Interviewer: What is the target?

Designer: A Symbiobacterium protein containing a LexA repressor DNA-binding domain. The site is a patch of helices and loops bearing several arginines.

Interviewer: The target sequence is MTTSYADEALIDSLQRTNARLQEENRLLRQMLNLTPAQRRVYQAIAELEQELGYAPTLRQVADRAGLRSTATVHAHLQRLLQAGVIRRASRTVGYTTRGQAS

The starting minibinder is SQEERNQALRESLRAKAKALKARVKALIASGKADKEKLEDLEDALDELLDAIDDVNDQNADDAVFMYQTIVKQLKAVQ

Modelled complex:
Amino acid sequence: MTTSYADEALIDSLQRTNARLQEENRLLRQMLNLTPAQRRVYQAIAELEQELGYAPTLRQVADRAGLRSTATVHAHLQRLLQAGVIRRASRTVGYTTRGQAS
Amino acid sequence: SQEERNQALRESLRAKAKALKARVKALIASGKADKEKLEDLEDALDELLDAIDDVNDQNADDAVFMYQTIVKQLKAVQ
């Protein structure tokens, strides 16, 4: 039994939609487990990325998140990385929420 | 009970953070280490202390990790 070309295209479309929804659901579940401070840091990164067009520095994140210490930001970033809600933009520059179903 | 354990953790972590803050203040006063880094660590300890009342069994690991991160960075600056 052969599947028509139109049926194959529909199945592919539904599979892509299902995969996208599953990843979005995973990210939302991880976001629910963040502390308020971690959520503020995540939001600061997303806002600054939108404003700057590139990944922000630790100082920029601290200032936006209302934190005085970059050591505090660094610790929150490590937990956000562990949770899979952000990733490194590069080894020497910043962190990004882009590429996570955010 | 779980709330008794949560309160014990809050008290322990508060005491540890306050002791570490006193250590950082003494190091700043001594002039023997990087003052800017030490002031950043003191700010981190203040931020940890402000967050301790929110510590519970679901976020306890995050608070302990924060404390441990500050300890590690303090060791590196000495």
């Amino acid at each position: 039994m052969t599947t028509s070309y139109a049926d194959e295209a529909l199945i592919d479309s539904l599979q892509r939609t299902n995969a996208r929804l599953q990843e979005e659901n995973r990210l939302l579940r991880q976001m629910l487990n963040l502390t308020p401070a971690q959520r503020r840091v995540y939001q600061a990164i997303a806002e600054l990325e939108q404003e700057l067009g590139y990944a922000p520095t630790l100082r920029q994140v601290a200032d936006r998140a209302g934190l005085r210490s970059t050591a505090t930001v660094h610790a929150h970033l490590q937990r956000l990385l562990q949770a899979g809600v952000i990733r490194r933009a590069s080894r020497t520059v910043g962190y990004t929420t882009r590429g996570q179903a955010s | 009970s779980q709330e008794e354990r949560n309160q014990a953790l809050r008290e322990s972590l508060r005491a540890k953070a306050k002791a570490l803050k006193a250590r950082v203040k003494a190091l700043i006063a001594s002039g023997k280490a990087d003052k800017e880094k030490l002031e950043d660590l003191e700010d981190a300890l203040d931020e940890l202390l402000d967050a301790i009342d929110d510590v519970n069994d679901q976020n306890a690991d995050d608070a302990v990790f924060m404390y441990q991160t500050i300890v590690k960075q303090l060791k590196a600056v000495q």

How do we judge changes to it?

Designer: Each mutant is compared with the best design so far, the reference. All structures and binding effects come from computation, not measurement.

Interviewer: Take binder changes D40A, D43E and D61S. In helix 2, D40 hydrogen-bonds to target S69 and the backbone of T70 and A71, while D43 forms a salt bridge with target R68. In helix 3, D61 grazes target R79. What happens to affinity?

Designer: Predicted affinity falls sharply, and no reliable pose emerges. Alanine cannot make side-chain hydrogen bonds, so D40A is a plausible cause, though it isn't isolated.

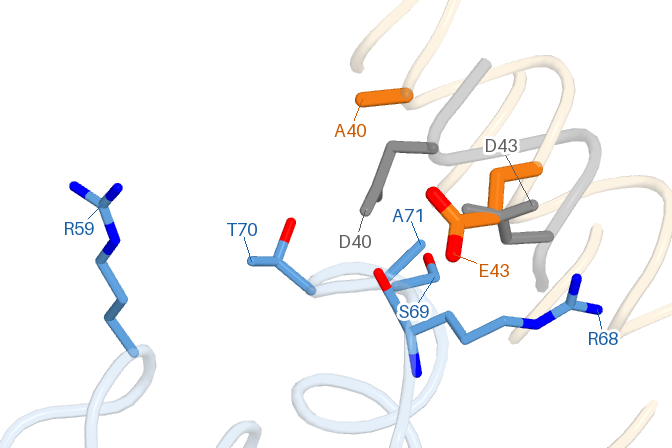
D40A and D43E near target R68, S69, T70 and A71, with old side chains gray, new ones orange and target residues blue. The close-ups each come from a single predicted structure, whose polar contacts are dashed; only those that persist from model to model count as bonds in the text.

Interviewer: Which way does binding move with D46L, M66F and Q73N? Helix 3's M66 rests against target T72, A75 and H76; D46 brushes target R68, and Q73 target A71 and H74.

Designer: Far downward in the prediction, with no dependable placement. A rigid ring may not fit where flexible methionine does, and leucine removes a charge near arginine.

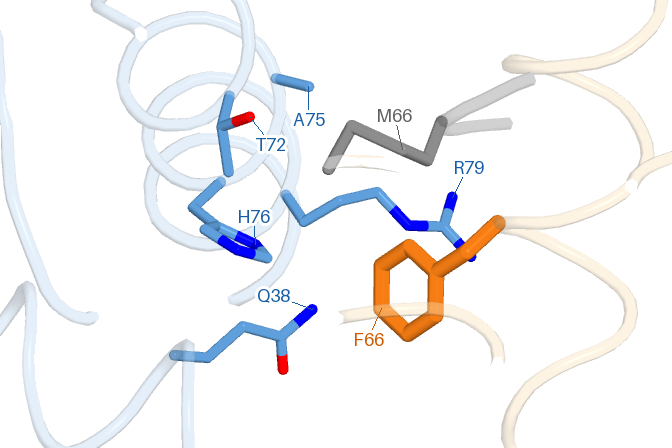
M66F, overlaid on the reference pose, near target T72, A75 and H76.

Interviewer: D40N, D62L and Q73H would impair recognition. True? Besides the contacts at D40 and Q73, they alter D62, which touches target T35, hydrogen-bonds to Q38 and pairs with R79.

Designer: True, predicted recognition suffers badly, and the pose is uncertain. Removing two negative charges probably costs attraction to this basic surface.

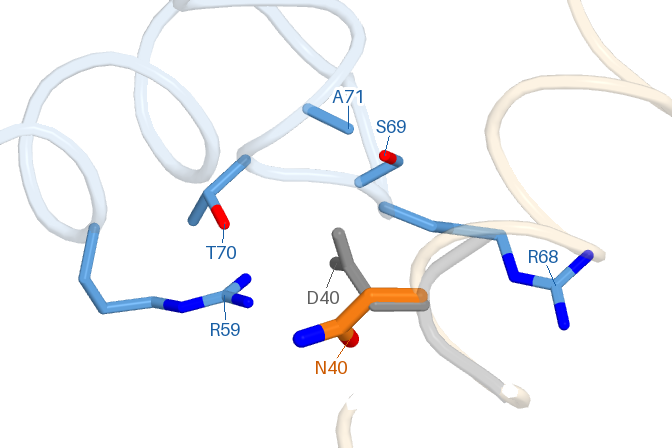
D40N, overlaid on the reference pose, near target S69, T70 and A71.

Interviewer: Describe the effect of D40Y, E47Y and Q73A. D40 and Q73 sit as before; helix 2's E47 touches target L67 and hydrogen-bonds to T72 and the R68 backbone.

Designer: Predicted affinity drops steeply, without a credible complex. Two bulky rings likely cannot reproduce the acids' hydrogen bonds around that target loop.

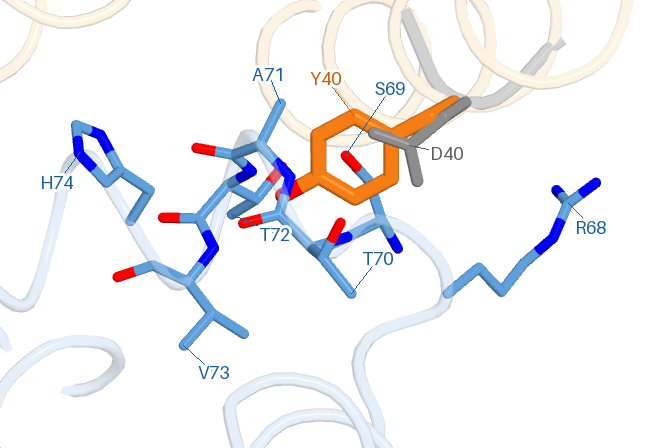
D40Y, overlaid on the reference pose, near target S69, T70 and A71.

Interviewer: Where does binding go with E47D, A51E and D54E? E47 holds that loop, while A51 and D54, further along helix 2, have no steady contact.

Designer: Upward, by prediction, and this becomes the reference. D47 keeps the glutamate's bonds, adding a salt bridge to target R68 and a hydrogen bond to the S69 backbone. E51 touches target A37 and hydrogen-bonds to H76, and E54 reaches target P36. Binder D50 also pairs with target R68, though D40 loses its bonds to T70 and A71. The shorter acid seems to suit the loop while the longer ones extend the interface, but they share the credit.

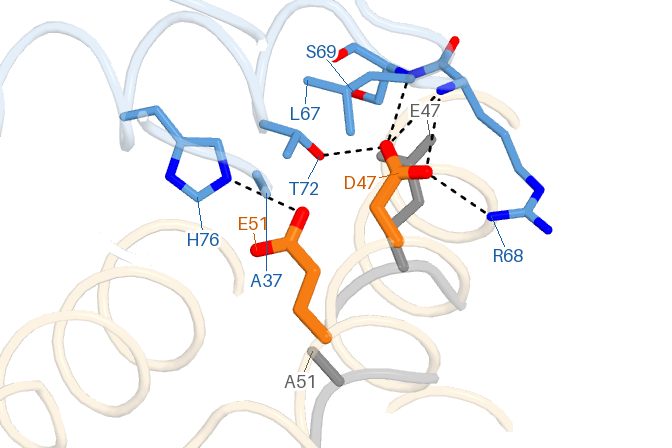
E47D and A51E near target A37, R68, S69, T72 and H76.

Interviewer: Would A15R, D47H and E51F impair recognition? Helix 1's A15 has no steady contact; D47 and E51 make the bonds just described.

Designer: Yes, severely in the model, which finds no convincing pose. Histidine probably cannot replace the carboxylate at the loop, and phenylalanine's ring offers no equivalent hydrogen bond.

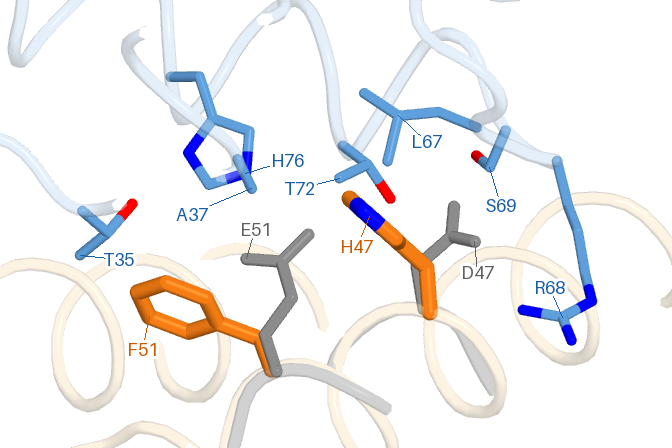
D47H and E51F, overlaid on the reference pose, near target R68, T72 and H76.

Interviewer: What do D43E, E54R and M66L do to affinity? D43 lies against target R68 and S69, E54 against P36, and M66 now against H76.

Designer: Predicted affinity holds steady, so the reference stays. E43 still touches target R68, L66 meets target T72 and A75, and R54 approaches the like charge of target R40. These positions appear tolerant, unless gains and losses cancel.

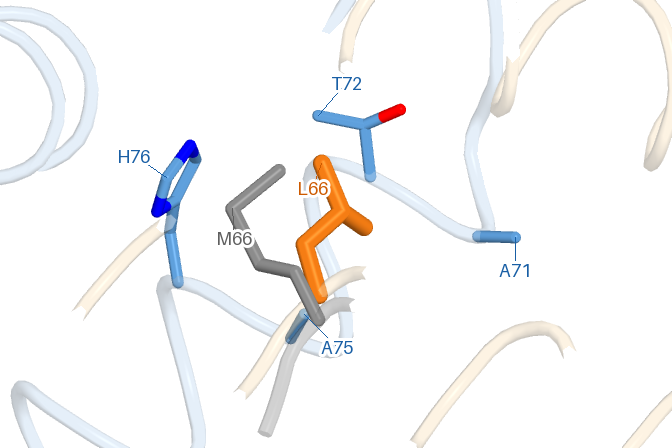
M66L near target T72, A75 and H76.

Interviewer: Which direction for D40N, A44Q and D47N? D40 bonds to target S69, A44 skims S69, A71 and T72, and D47 grips the loop.

Designer: Steeply downward in the prediction, with no trustworthy pose. Asparagine keeps aspartate's shape without its charge, suggesting that charge matters, although glutamine might also crowd the loop.

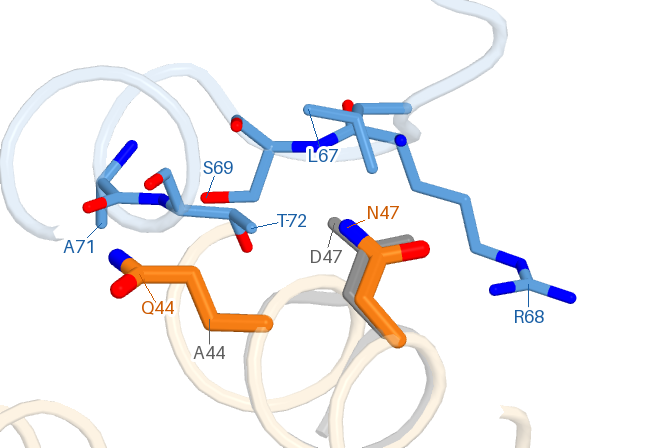
D47N and A44Q, overlaid on the reference pose, near target R68, S69 and T72.

Interviewer: D43T, D46T and E51D would impair recognition. True? D43 and D46 both lean on target R68, and E51 bonds to target H76.

Designer: True, modelled recognition is far poorer and the placement unresolved. Two acids vanish from around the arginine, and threonine's branching tends to weaken helices. Either could contribute, as could the shorter reach at 51.

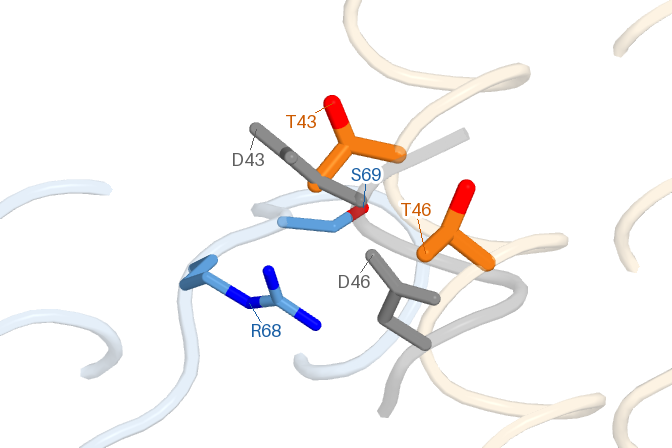
D43T and D46T near target R68 and S69.

Interviewer: Describe affinity after D47L, E51L and E54V, which replace the acids contacting the target's loop, H76 and P36, respectively.

Designer: Predicted affinity plunges, and no pose is reliable. Hydrocarbon side chains presumably leave the loop's backbone groups and arginine without polar partners.

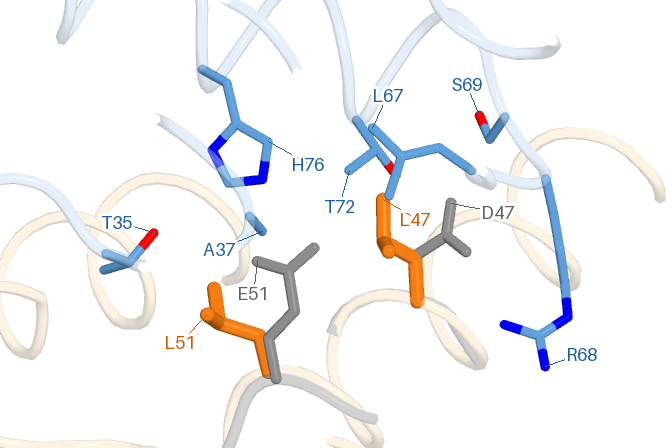
D47L and E51L, overlaid on the reference pose, near target R68, T72 and H76.

Interviewer: How does binding move with A44G, E54D and F65I? A44 skims the target loop, E54 touches target P36, and helix 3's F65 covers target A75 and Q78.

Designer: Predicted binding stays flat, and the reference stands. G44 still grazes the loop and D54 still meets target P36, while I65 has no steady contact. The ring at 65 seems dispensable here.

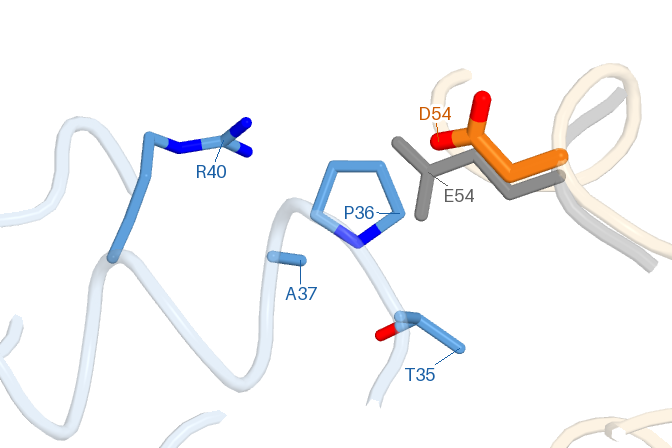
E54D near target P36 and R40.

Interviewer: Do A44E, D46G and D47N impair recognition? A44 lies lightly on the loop, D46 touches target R68, and D47 pairs with it.

Designer: They do, heavily in the prediction, leaving no clear pose. A new acid at 44 apparently cannot replace those lost, and glycine may loosen the helix.

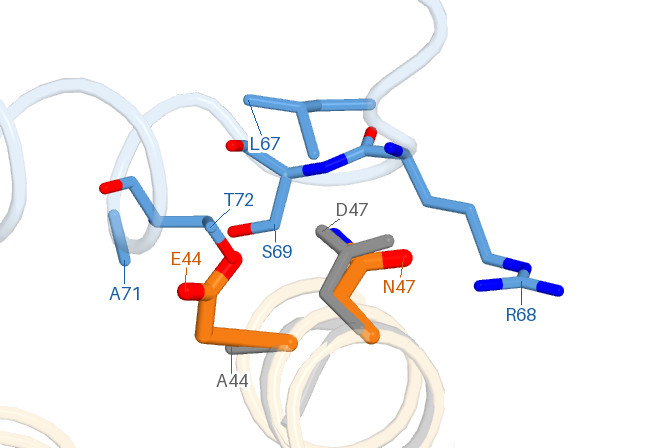
D47N and A44E, overlaid on the reference pose, near target R68, S69 and T72.

Interviewer: What is the effect of D47S, F65V and M66L? D47 bonds to the loop, F65 covers target A75 and Q78, and M66 touches target H76.

Designer: Predicted affinity falls a long way, with no settled complex. Earlier mutants tolerate L66 and a smaller residue at 65, so suspicion falls on serine, which is short and uncharged.

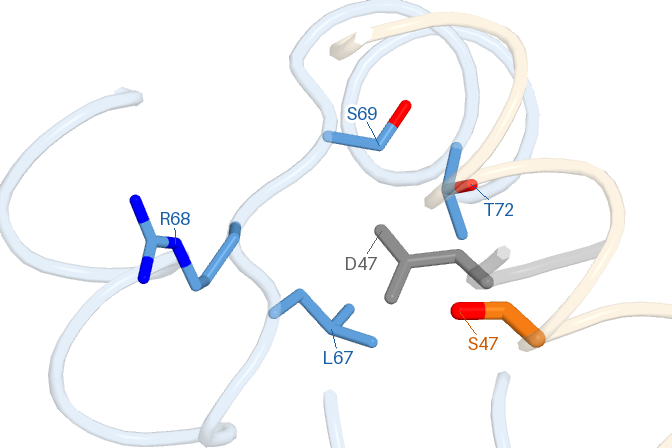
D47S near target L67, R68, S69 and T72.

Interviewer: Which way with D50N, N59F and Q73N? D50 pairs with target R68, the binder's loop residue N59 touches target T35, and Q73 grazes target A71.

Designer: Essentially nowhere, by prediction, so we keep the reference. N50 and N73 lack steady contacts, and D47 loses its salt bridge. However, F59 lies against target L34 and T35, and E54 pairs with target R40, which may compensate.

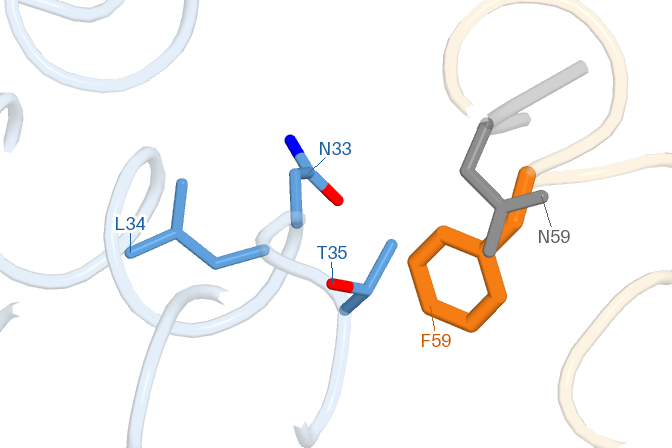
N59F near target N33, L34 and T35.

Interviewer: E39K, Q73F and V77A would impair recognition. True? Q73 only brushes target A71, and neither E39 nor V77 has a steady contact.

Designer: Not true; predicted recognition improves, making this the reference. F73 settles against target A71 and H74, and binder T69 regains contact with target A75. The ring plausibly adds buried surface. K39 and A77 make no steady contact, but could help indirectly.

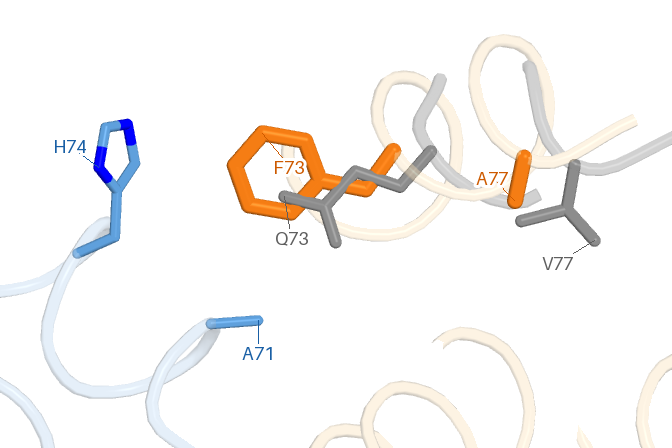
Q73F and V77A, with target A71 and H74.

Interviewer: Describe affinity with D43W, E54L and D62H. D43 touches target R68 and S69, E54 touches P36, and D62 meets T35 and pairs with R79.

Designer: Predicted affinity falls, though less drastically than in the other declines. W43 keeps the same neighbors, and L54 loses contact. H62 touches target A75 and R79 and hydrogen-bonds to H76, but the salt bridge goes, as does E51's bond to target H76. The new contacts probably cannot repay three lost acids.

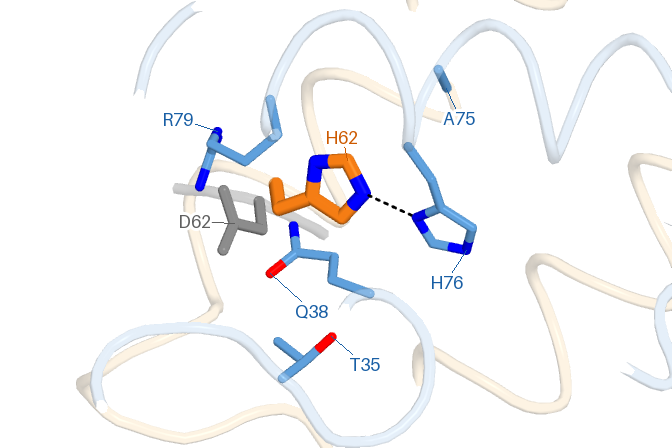
D62H near target A75, H76 and R79.

Interviewer: Where does binding go with A44Y, E51Y and F73Y? A44 skims the loop, E51 contacts target A37 and H76, and F73 covers target A71 and H74.

Designer: It stays about level in the prediction, leaving the reference in place. Y44 lies on target A71 and T72; Y51 touches target T35, A37 and H76 and hydrogen-bonds to Q38. But Y73 loses contact, and D40 lets go of target S69, so the effects may cancel.

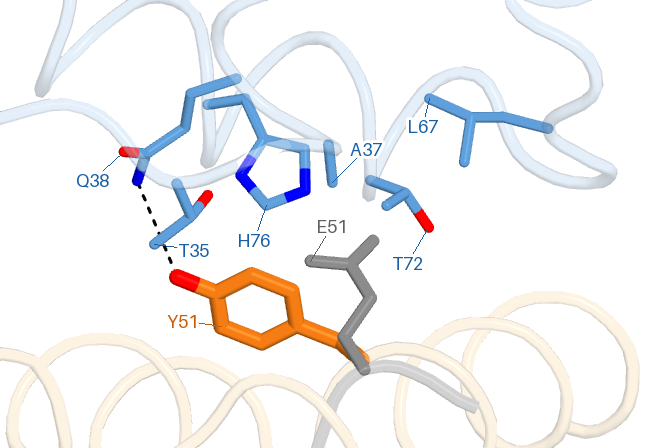
E51Y near target T35, A37, Q38 and H76.

Interviewer: Which design is best overall?

Designer: The one carrying E39K, E47D, A51E, D54E, Q73F and V77A, predicted to bind far better than the start: SQEERNQALRESLRAKAKALKARVKALIASGKADKEKLKDLEDALDDLLDEIDEVNDQNADDAVFMYQTIVKFLKAAQ

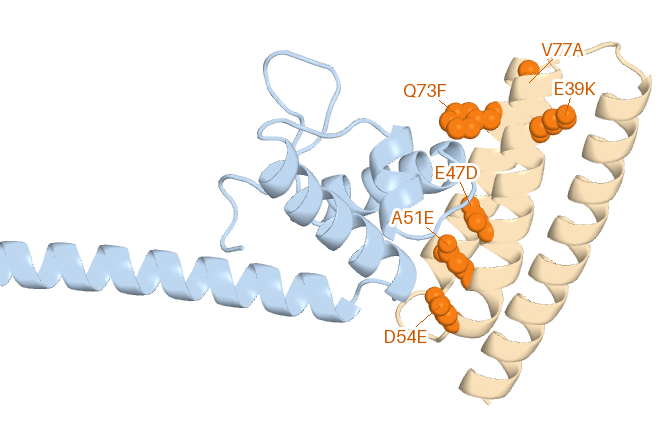
The final complex, with the target pale blue, the binder pale orange and the changed side chains as orange spheres.

Interviewer: What does this target want from a binder?

Designer: The predictions favor an acidic helix 2 against the target's R68 and S69 loop. Aspartate at binder 47 is central, supported by D40, D43 and D46. Every mutant removing the acid at 40, 46 or 47 fares far worse, though always alongside other changes.

They also favor glutamate at 51, or possibly tyrosine, reaching target H76, and aspartate at 62 facing target R79. On helix 3, methionine or leucine at 66 and phenylalanine at 73 suit the target helix spanning A71 to H76. Positions 54 and 65 look more forgiving. Avoid stripping several acids at once, especially trading those at the loop for neutral or bulky side chains.